User: What is the target?

Reply: It is a DUF4145 domain-containing protein from Micrococcaceae, possibly a single domain of it.

User: Where is the site? Here are the target and the starting 79-residue minibinder.

Target: MMRTAFAKPSTERIMVIESLEVRPLMNGALWYVRFMTEILWGRSVGQTFHRTRAEILELGVRLELLIGGAIAAGYGQSASTAQELQHEMLGRLSIEQRISLLKRILDRKELTDNYPFVVPVLSRLFELRNAVAHSLSDGYDSRTRDIRLISFRKGVEKTTTYNALYLHWLIMEQCPAVERELAELYFSIAPPDASWHEN

Starting binder: MSKDKKLTGKQLGKFTELAFKLEEAASQKDEKKIRKYIKKAIKVMGGDYPEVIKAFKNAESGLEAFIILISFIKEKSSQ

Backbone model:
Amino acid sequence: MMRTAFAKPSTERIMVIESLEVRPLMNGALWYVRFMTEILWGRSVGQTFHRTRAEILELGVRLELLIGGAIAAGYGQSASTAQELQHEMLGRLSIEQRISLLKRILDRKELTDNYPFVVPVLSRLFELRNAVAHSLSDGYDSRTRDIRLISFRKGVEKTTTYNALYLHWLIMEQCPAVERELAELYFSIAPPDASWHEN
Amino acid sequence: MSKDKKLTGKQLGKFTELAFKLEEAASQKDEKKIRKYIKKAIKVMGGDYPEVIKAFKNAESGLEAFIILISFIKEKSSQ
Repeated sequence: MMRTAFAKPSTERIMVIESLEVRPLMNGALWYVRFMTEILWGRSVGQTFHRTRAEILELGVRLELLIGGAIAAGYGQSASTAQELQHEMLGRLSIEQRISLLKRILDRKELTDNYPFVVPVLSRLFELRNAVAHSLSDGYDSRTRDIRLISFRKGVEKTTTYNALYLHWLIMEQCPAVERELAELYFSIAPPDASWHEN
Repeated sequence: MSKDKKLTGKQLGKFTELAFKLEEAASQKDEKKIRKYIKKAIKVMGGDYPEVIKAFKNAESGLEAFIILISFIKEKSSQ
């Protein structure tokens, strides 16, 4: 089975998608993107969702660590002070409050142009994490490419639908960009203390 | 031939926000919002990307417009 919905089926087909100009997408390239999406999400939707769900939850943990590190680097005077901020204080803030602090750091240090994806993408990634944490897969409609999630709250069934192309873009393209930006931000603003960059 | 200008990080962030809004409108089949966000994206482009603007105007669905926009973001973020 494919490792996840995000495994590459072949290099040649992936490169065609990555190199497509906007114009070919108008002329029916949509079937090609759908074909690649179905390869990534084919197989049993239930098996794919369980593996994808676990990876999204792990992604949430990784993002929280990167976010905390960047905030601590932006306010800490030393590696030990930054570590104390990350471990003792930042976990008490909501994710929305932490994203606001990141925005303030980017604004204060005039780095928004260097890290364009951090602010617009993070809230959407955590919306996805929260949606999959509380839901079960209810299926995949190959005609619409919609993935349905069902949760039960106080006896009421709630349905959330995600388009697979949206999830692919968010998870496979936007998330790596944000992870890279957070790591680069950390290194660009961390104090010069050599112990800062060690485990 | 018109030259593709590089995007600033602020422009990339703006297009990314519009992509999220466009996909949400597409999933709701809200044609009014789909047209609204297409127009906003074209306005941000400022006439600098005539082939992309033509693609947006010829898009047959909100999902197609979304694909056009995220492809544009990917291309410009790799320059």

Reply: The site is mostly helical, with exposed target aromatics Phe117, Tyr166 and Trp169 and nearby charges on Asp113, Arg124 and Glu173. The binder faces it with helices 1 and 4. All structures and effects on binding here are computational predictions, not measurements.

User: Binder Ile70, in helix 4, packs against target Trp169. Is predicted binding worse or better with Ile70Leu?

Reply: Far worse, so the starting design remains the baseline. No reliable pose emerges. Leucine is equally greasy but branches farther from the backbone, which suggests that shape matters beside this ring.

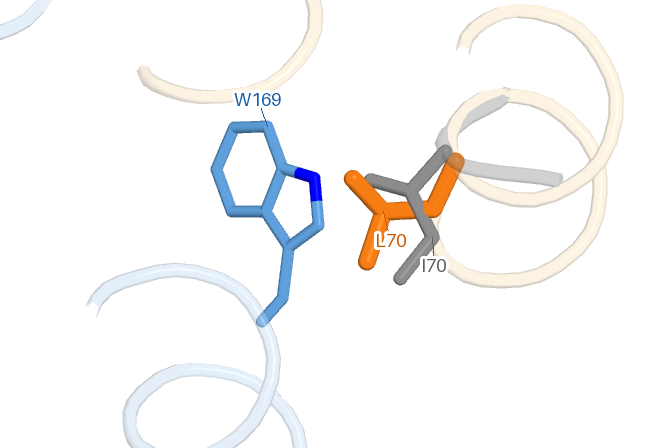
Ile70Leu overlaid on the earlier pose beside Trp169, with the old side chain gray, the new one orange and target residues blue. In every panel, a dashed line is a polar contact in that particular model; the description keeps to bonds found in a majority of the models.

User: Binder Ile73, on the same helix, rests on target Phe117. Does Ile73Lys represent a predicted improvement?

Reply: No, a large regression, and it is dropped. The binder cannot be placed with confidence. A charged, flexible lysine probably makes a poor cover for a nonpolar ring.

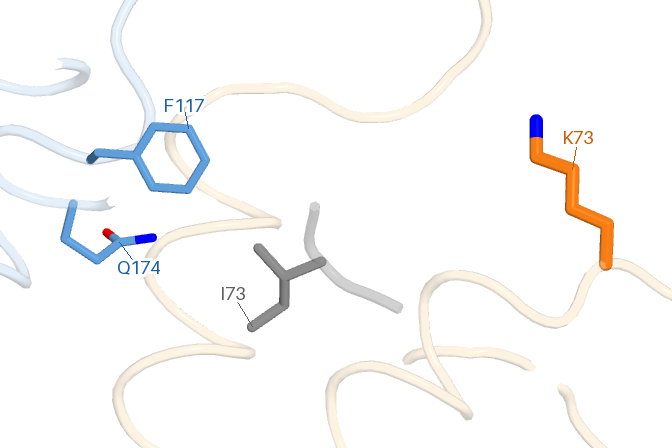
Ile73Lys overlaid on the earlier pose, near target Phe117 and Gln174.

User: Binder Gly46, in a loop, and Lys54, in helix 3, have no steady target contact. Is the target predicted to be held more firmly with Gly46Asp/Lys54Glu?

Reply: No, about as firmly, so the baseline stays. The pose shifts and binder Ile68 leaves target Val22, but neither new acid finds a lasting partner, which may explain the indifference.

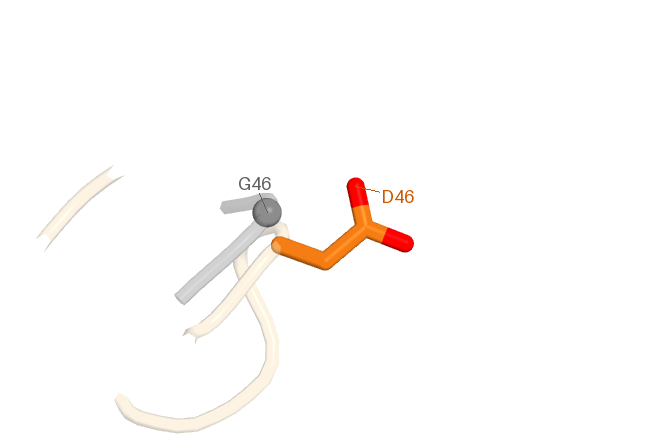
Gly46Asp, with no target residue close enough to draw.

User: Binder Leu63, in helix 4, only grazes target Asn163 and Leu165. What is the expected outcome of Leu63Met?

Reply: Probably improved binding, and this becomes the baseline. Met63 packs against Asn163 in a shifted pose, while binder Ile68 loses target Val22. The longer, unbranched side chain plausibly reaches a surface that leucine only brushes.

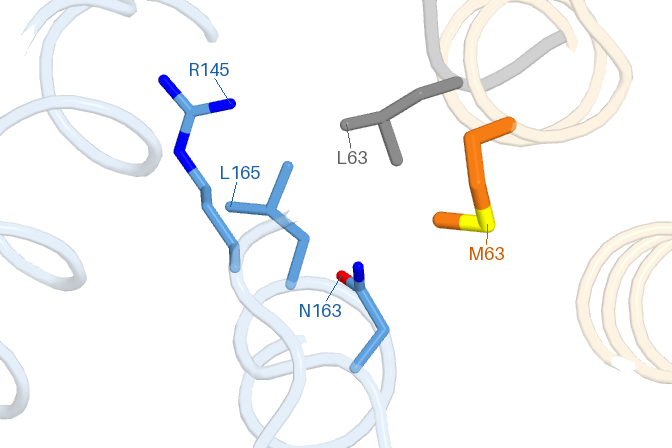
Leu63Met with target Arg145, Asn163 and Leu165.

User: Binder Ile70 still sits against target Trp169. Is modelled binding worse or better with Ile70Met?

Reply: Far worse, so isoleucine stays. Methionine also packs on Trp169, so the contacts alone don't explain the loss. With the leucine result, it suggests a need for isoleucine's compact shape, branched close to the backbone.

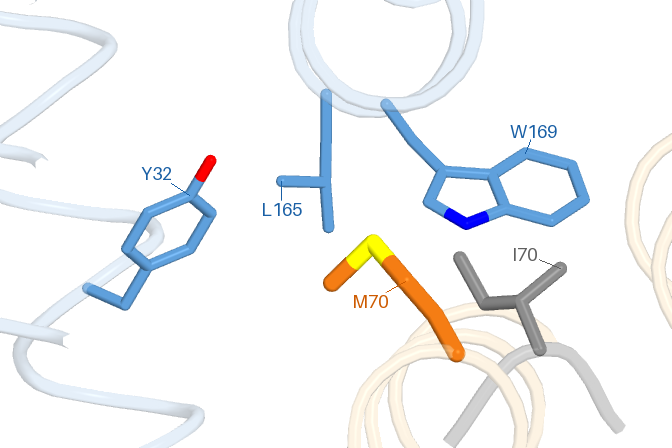
Ile70Met with target Tyr32, Leu165 and Trp169.

User: Binder Glu24, in helix 1, forms a salt bridge with target Arg124, and Ile70 meets target Trp169. Is Glu24Gln/Ile70His a predicted improvement?

Reply: No, a large regression without a dependable pose, and the pair is discarded. It removes a charge pair and puts a polar ring beside Trp169. Earlier steps make His70 the suspect, but this one cannot separate the two.

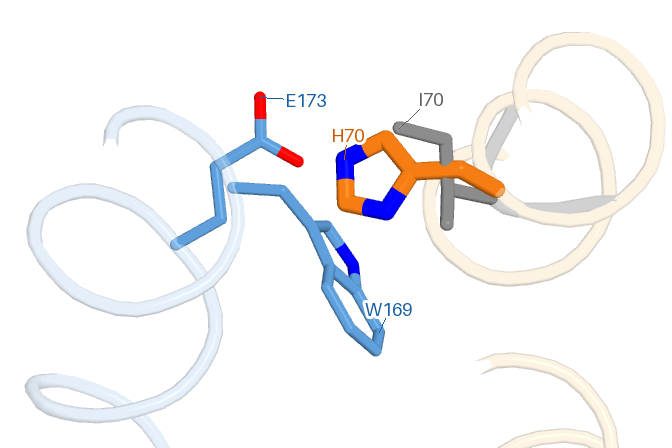
Ile70His overlaid on the earlier pose, near target Trp169 and Glu173.

User: Binder Lys43, in helix 2, makes no steady target contact, while Ile67, in helix 4, packs against target Leu30 and Leu165. Should Lys43Glu/Ile67Thr hold the target more firmly than the baseline does?

Reply: Yes, more firmly in the prediction, and both are carried forward. The pose shifts, Glu43 has no steady partner, and Thr67 only skims Leu165. A smaller side chain might let the helix settle differently, but the contacts don't explain the gain, and neither replacement can be credited alone.

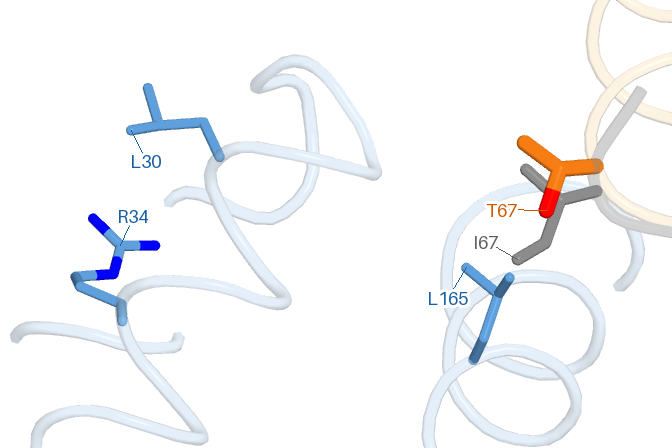
Ile67Thr with target Leu30, Arg34 and Leu165.

User: Binder Ile70 and Ile73 cover target Trp169 and Phe117, respectively. What is the expected outcome of Ile70Glu/Ile73Leu?

Reply: Probably much diminished binding, so neither is kept. No convincing pose forms. Burying an acid against Trp169, near target Glu173, is likely costly, though Leu73 may contribute too.

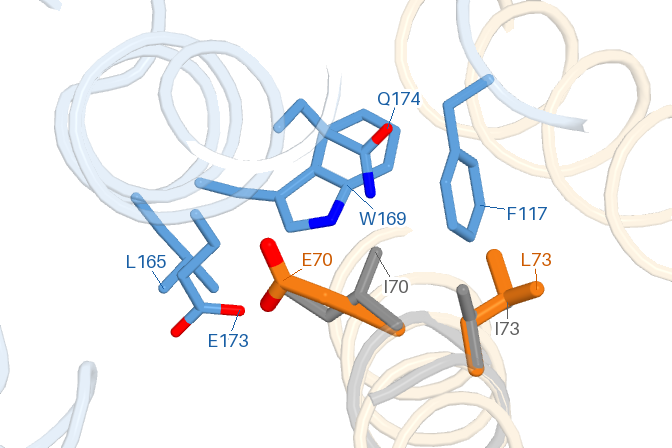
Ile70Glu/Ile73Leu overlaid on the earlier pose, with target residues including Phe117, Trp169 and Glu173.

User: Binder Lys74, in helix 4, packs against target Glu173 and forms a salt bridge with it. Is predicted binding worse or better with Lys74His?

Reply: Neither; it is about unchanged, and lysine stays. His74 packs on Glu173 and hydrogen-bonds to it, while a shift brings binder Thr67 against target Leu165. A hydrogen bond can apparently stand in for the charge pair.

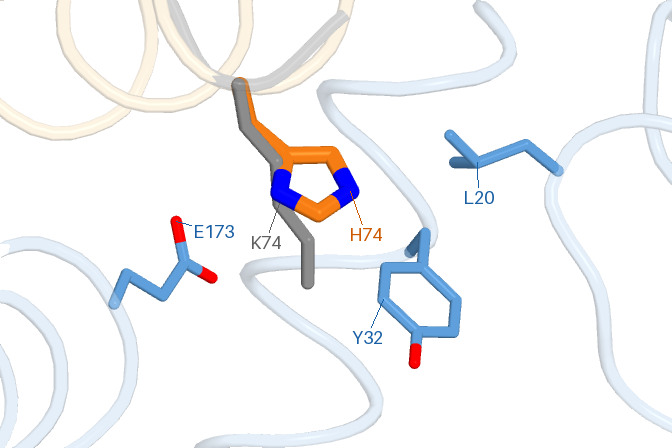
Lys74His with target Leu20, Tyr32 and Glu173, the old binder overlaid on the new pose.

User: Binder Phe66, in helix 4, lies against target Leu165, Tyr166 and Trp169. Does Phe66Leu represent a modelled improvement?

Reply: No, a large regression, so phenylalanine stays. Leu66 keeps only Tyr166. The pose shifts, and binder Thr16 also loses Trp169. Binder Phe20, Glu23 and Ile73 gain contacts with target Pro120, Arg124 and Trp169, respectively, but these seem unable to replace a broad ring spanning the hydrophobic patch.

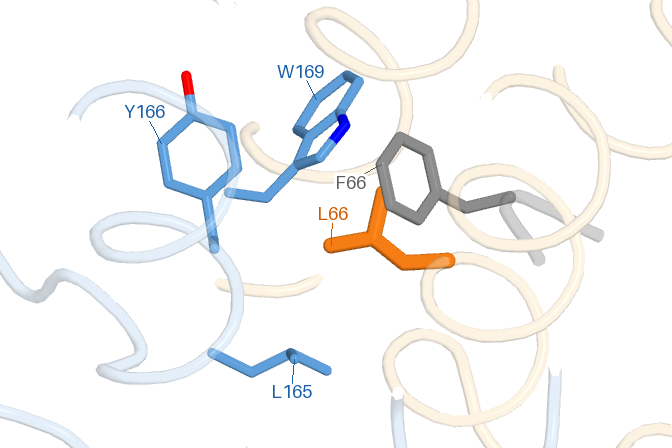
Phe66Leu with target Leu165, Tyr166 and Trp169.

User: Binder Lys10, in helix 1, makes a backbone hydrogen bond to target Asp113. Is a firmer hold predicted with Lys10Met?

Reply: No, about as firm, and the baseline stands. In a shifted pose, Met10 keeps that bond and adds packing on target Thr112. A backbone bond needs no particular side chain, which may explain the tolerance.

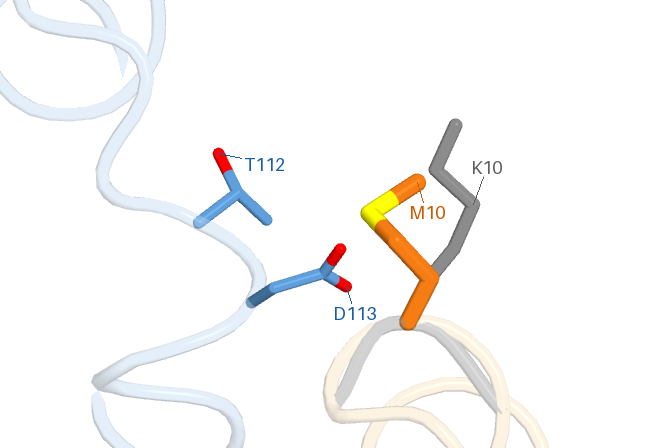
Lys10Met with target Thr112 and Asp113, the old binder overlaid on the new pose.

User: In binder helix 1, Leu12 touches target Pro116 and Phe117, and Glu23 touches target Tyr166. What is the expected outcome of Leu12Trp/Glu23Arg?

Reply: Probably much diminished binding, and both are dropped. The model finds no trustworthy pose. Tryptophan may crowd the target's loop, or the charge reversal may be unwelcome near Tyr166; either could be responsible.

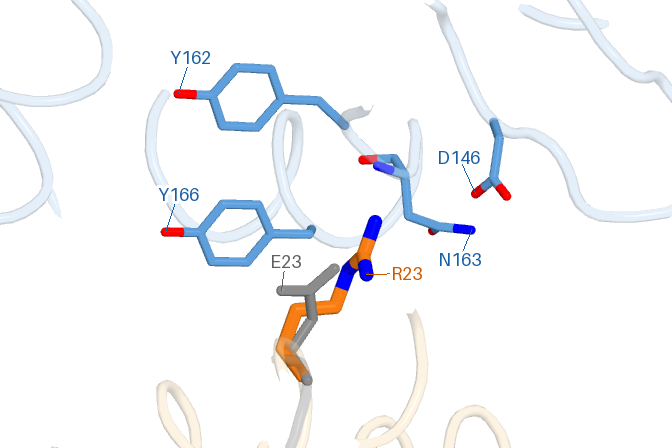
Glu23Arg overlaid on the earlier pose, near target Asp146, Tyr162, Asn163 and Tyr166.

User: Binder Glu24 still pairs with target Arg124. Is predicted binding worse or better with Glu24Gln alone?

Reply: Neither; it is about the same, so glutamate stays. The pose shifts and Gln24 hardly reaches Arg124. That salt bridge seems dispensable, which points to His70 as the trouble in the earlier pair, although the baseline has since changed.

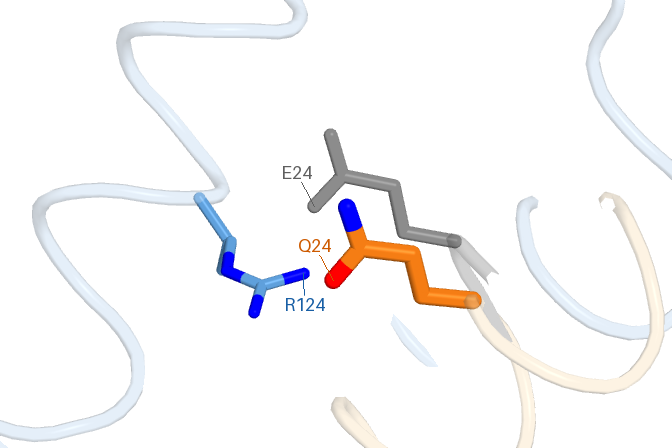
Glu24Gln beside target Arg124.

User: Binder Glu23 packs against target Tyr166, and Ser78, in the binder's tail, has no steady contact. Is Glu23Tyr/Ser78Pro a predicted improvement?

Reply: Yes, an improvement, and it becomes the baseline. Tyr23 packs against target Asn163 and Tyr166 and hydrogen-bonds to the Asn163 backbone. Pro78 makes no steady contact. Binder Phe20 gains target Pro120, but Glu24 now lies near the like charge of target Glu127. Binder Lys10 loses its bond to target Asp113, and binder Ile73 and Ser77 leave target Phe117. Tyrosine's ring and hydroxyl plausibly outweigh those costs, though its effect is not isolated from proline's.

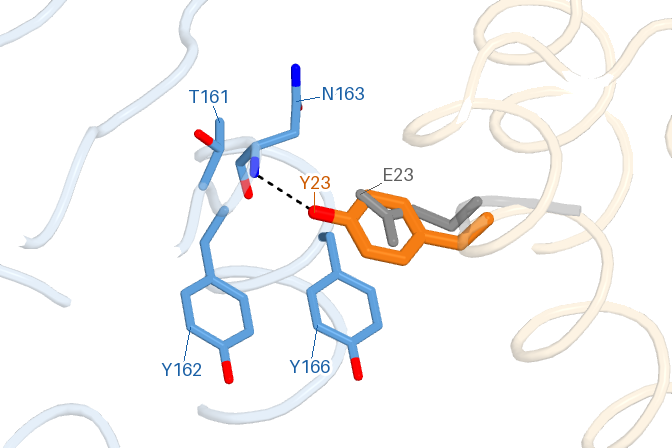
Glu23Tyr with target Thr161, Tyr162, Asn163 and Tyr166.

User: Binder Phe20, in helix 1, nestles among target Pro120, Val121, Arg124, Tyr166, Trp169 and Leu170. Is the target predicted to be bound more firmly with Phe20Ile?

Reply: No, about as firmly, and it is not adopted. Ile20 loses Tyr166 and Leu170 but keeps the rest, and as the pose shifts, binder Glu17 loses its salt bridge to Arg124. A smaller hydrophobic group apparently fills enough of this pocket.

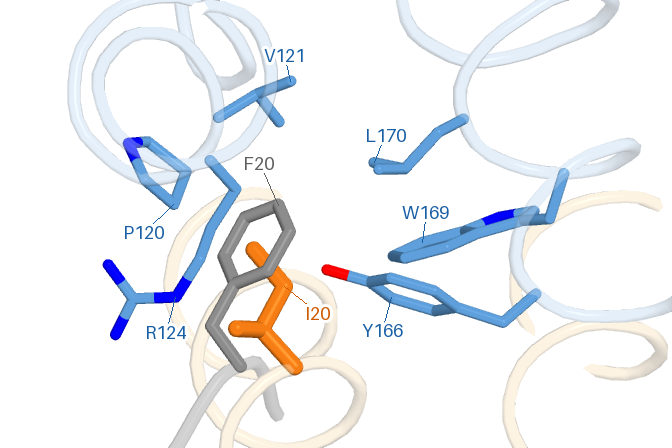
Phe20Ile with target Pro120, Val121, Arg124, Tyr166, Trp169 and Leu170.

User: With binder Phe20 still in that pocket, what is the expected outcome of Phe20Tyr?

Reply: Probably unchanged binding, so phenylalanine stays. Tyr20 keeps all the packing and adds a hydrogen bond to target Gln174. That bond may only repay the cost of taking the hydroxyl out of water.

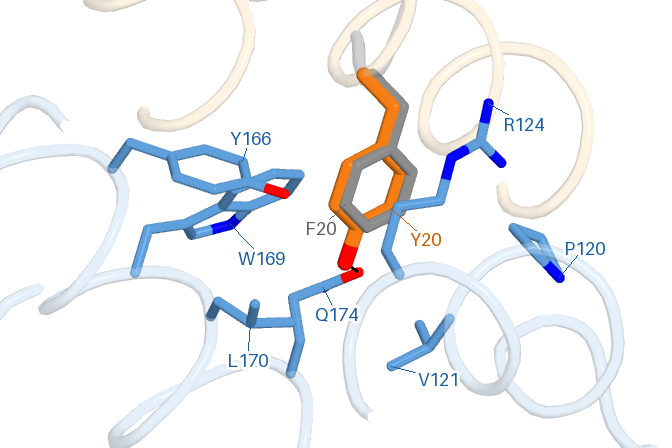
Phe20Tyr with its target neighbours, including Tyr166, Trp169 and Gln174.

User: Which design is best overall?

Reply: The one carrying Glu23Tyr/Lys43Glu/Leu63Met/Ile67Thr/Ser78Pro. It is predicted to bind far better than the start, with a confidently modelled interface.

Its sequence is: MSKDKKLTGKQLGKFTELAFKLYEAASQKDEKKIRKYIKKAIEVMGGDYPEVIKAFKNAESGMEAFTILISFIKEKSPQ

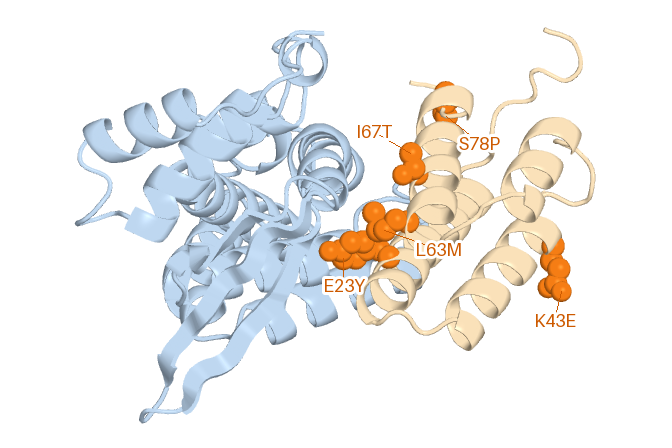
The final complex, with the target pale blue, the binder pale orange and side chains that differ from the start as orange spheres.

User: What does this target want from a binder?

Reply: The predictions favor close hydrophobic packing around target Trp169 and Tyr166, with isoleucine at binder position 70 and phenylalanine at 66. Binder position 20 accepts phenylalanine, tyrosine or isoleucine, while Leu12 and Thr16 cover target Phe117. Near target Asn163, they favor methionine at binder position 63 and probably tyrosine at 23. Threonine at 67 appears suitable, though it is seen only with Lys43Glu.

Polar contacts look more negotiable: lysine or histidine at binder position 74 suits target Glu173, and positions 10 and 24 tolerate losing their charge. The predictions argue against replacing binder Ile70, even conservatively, shrinking Phe66 to leucine, putting lysine at 73, or combining Trp12 with Arg23. An extra contact alone does not guarantee a predicted gain.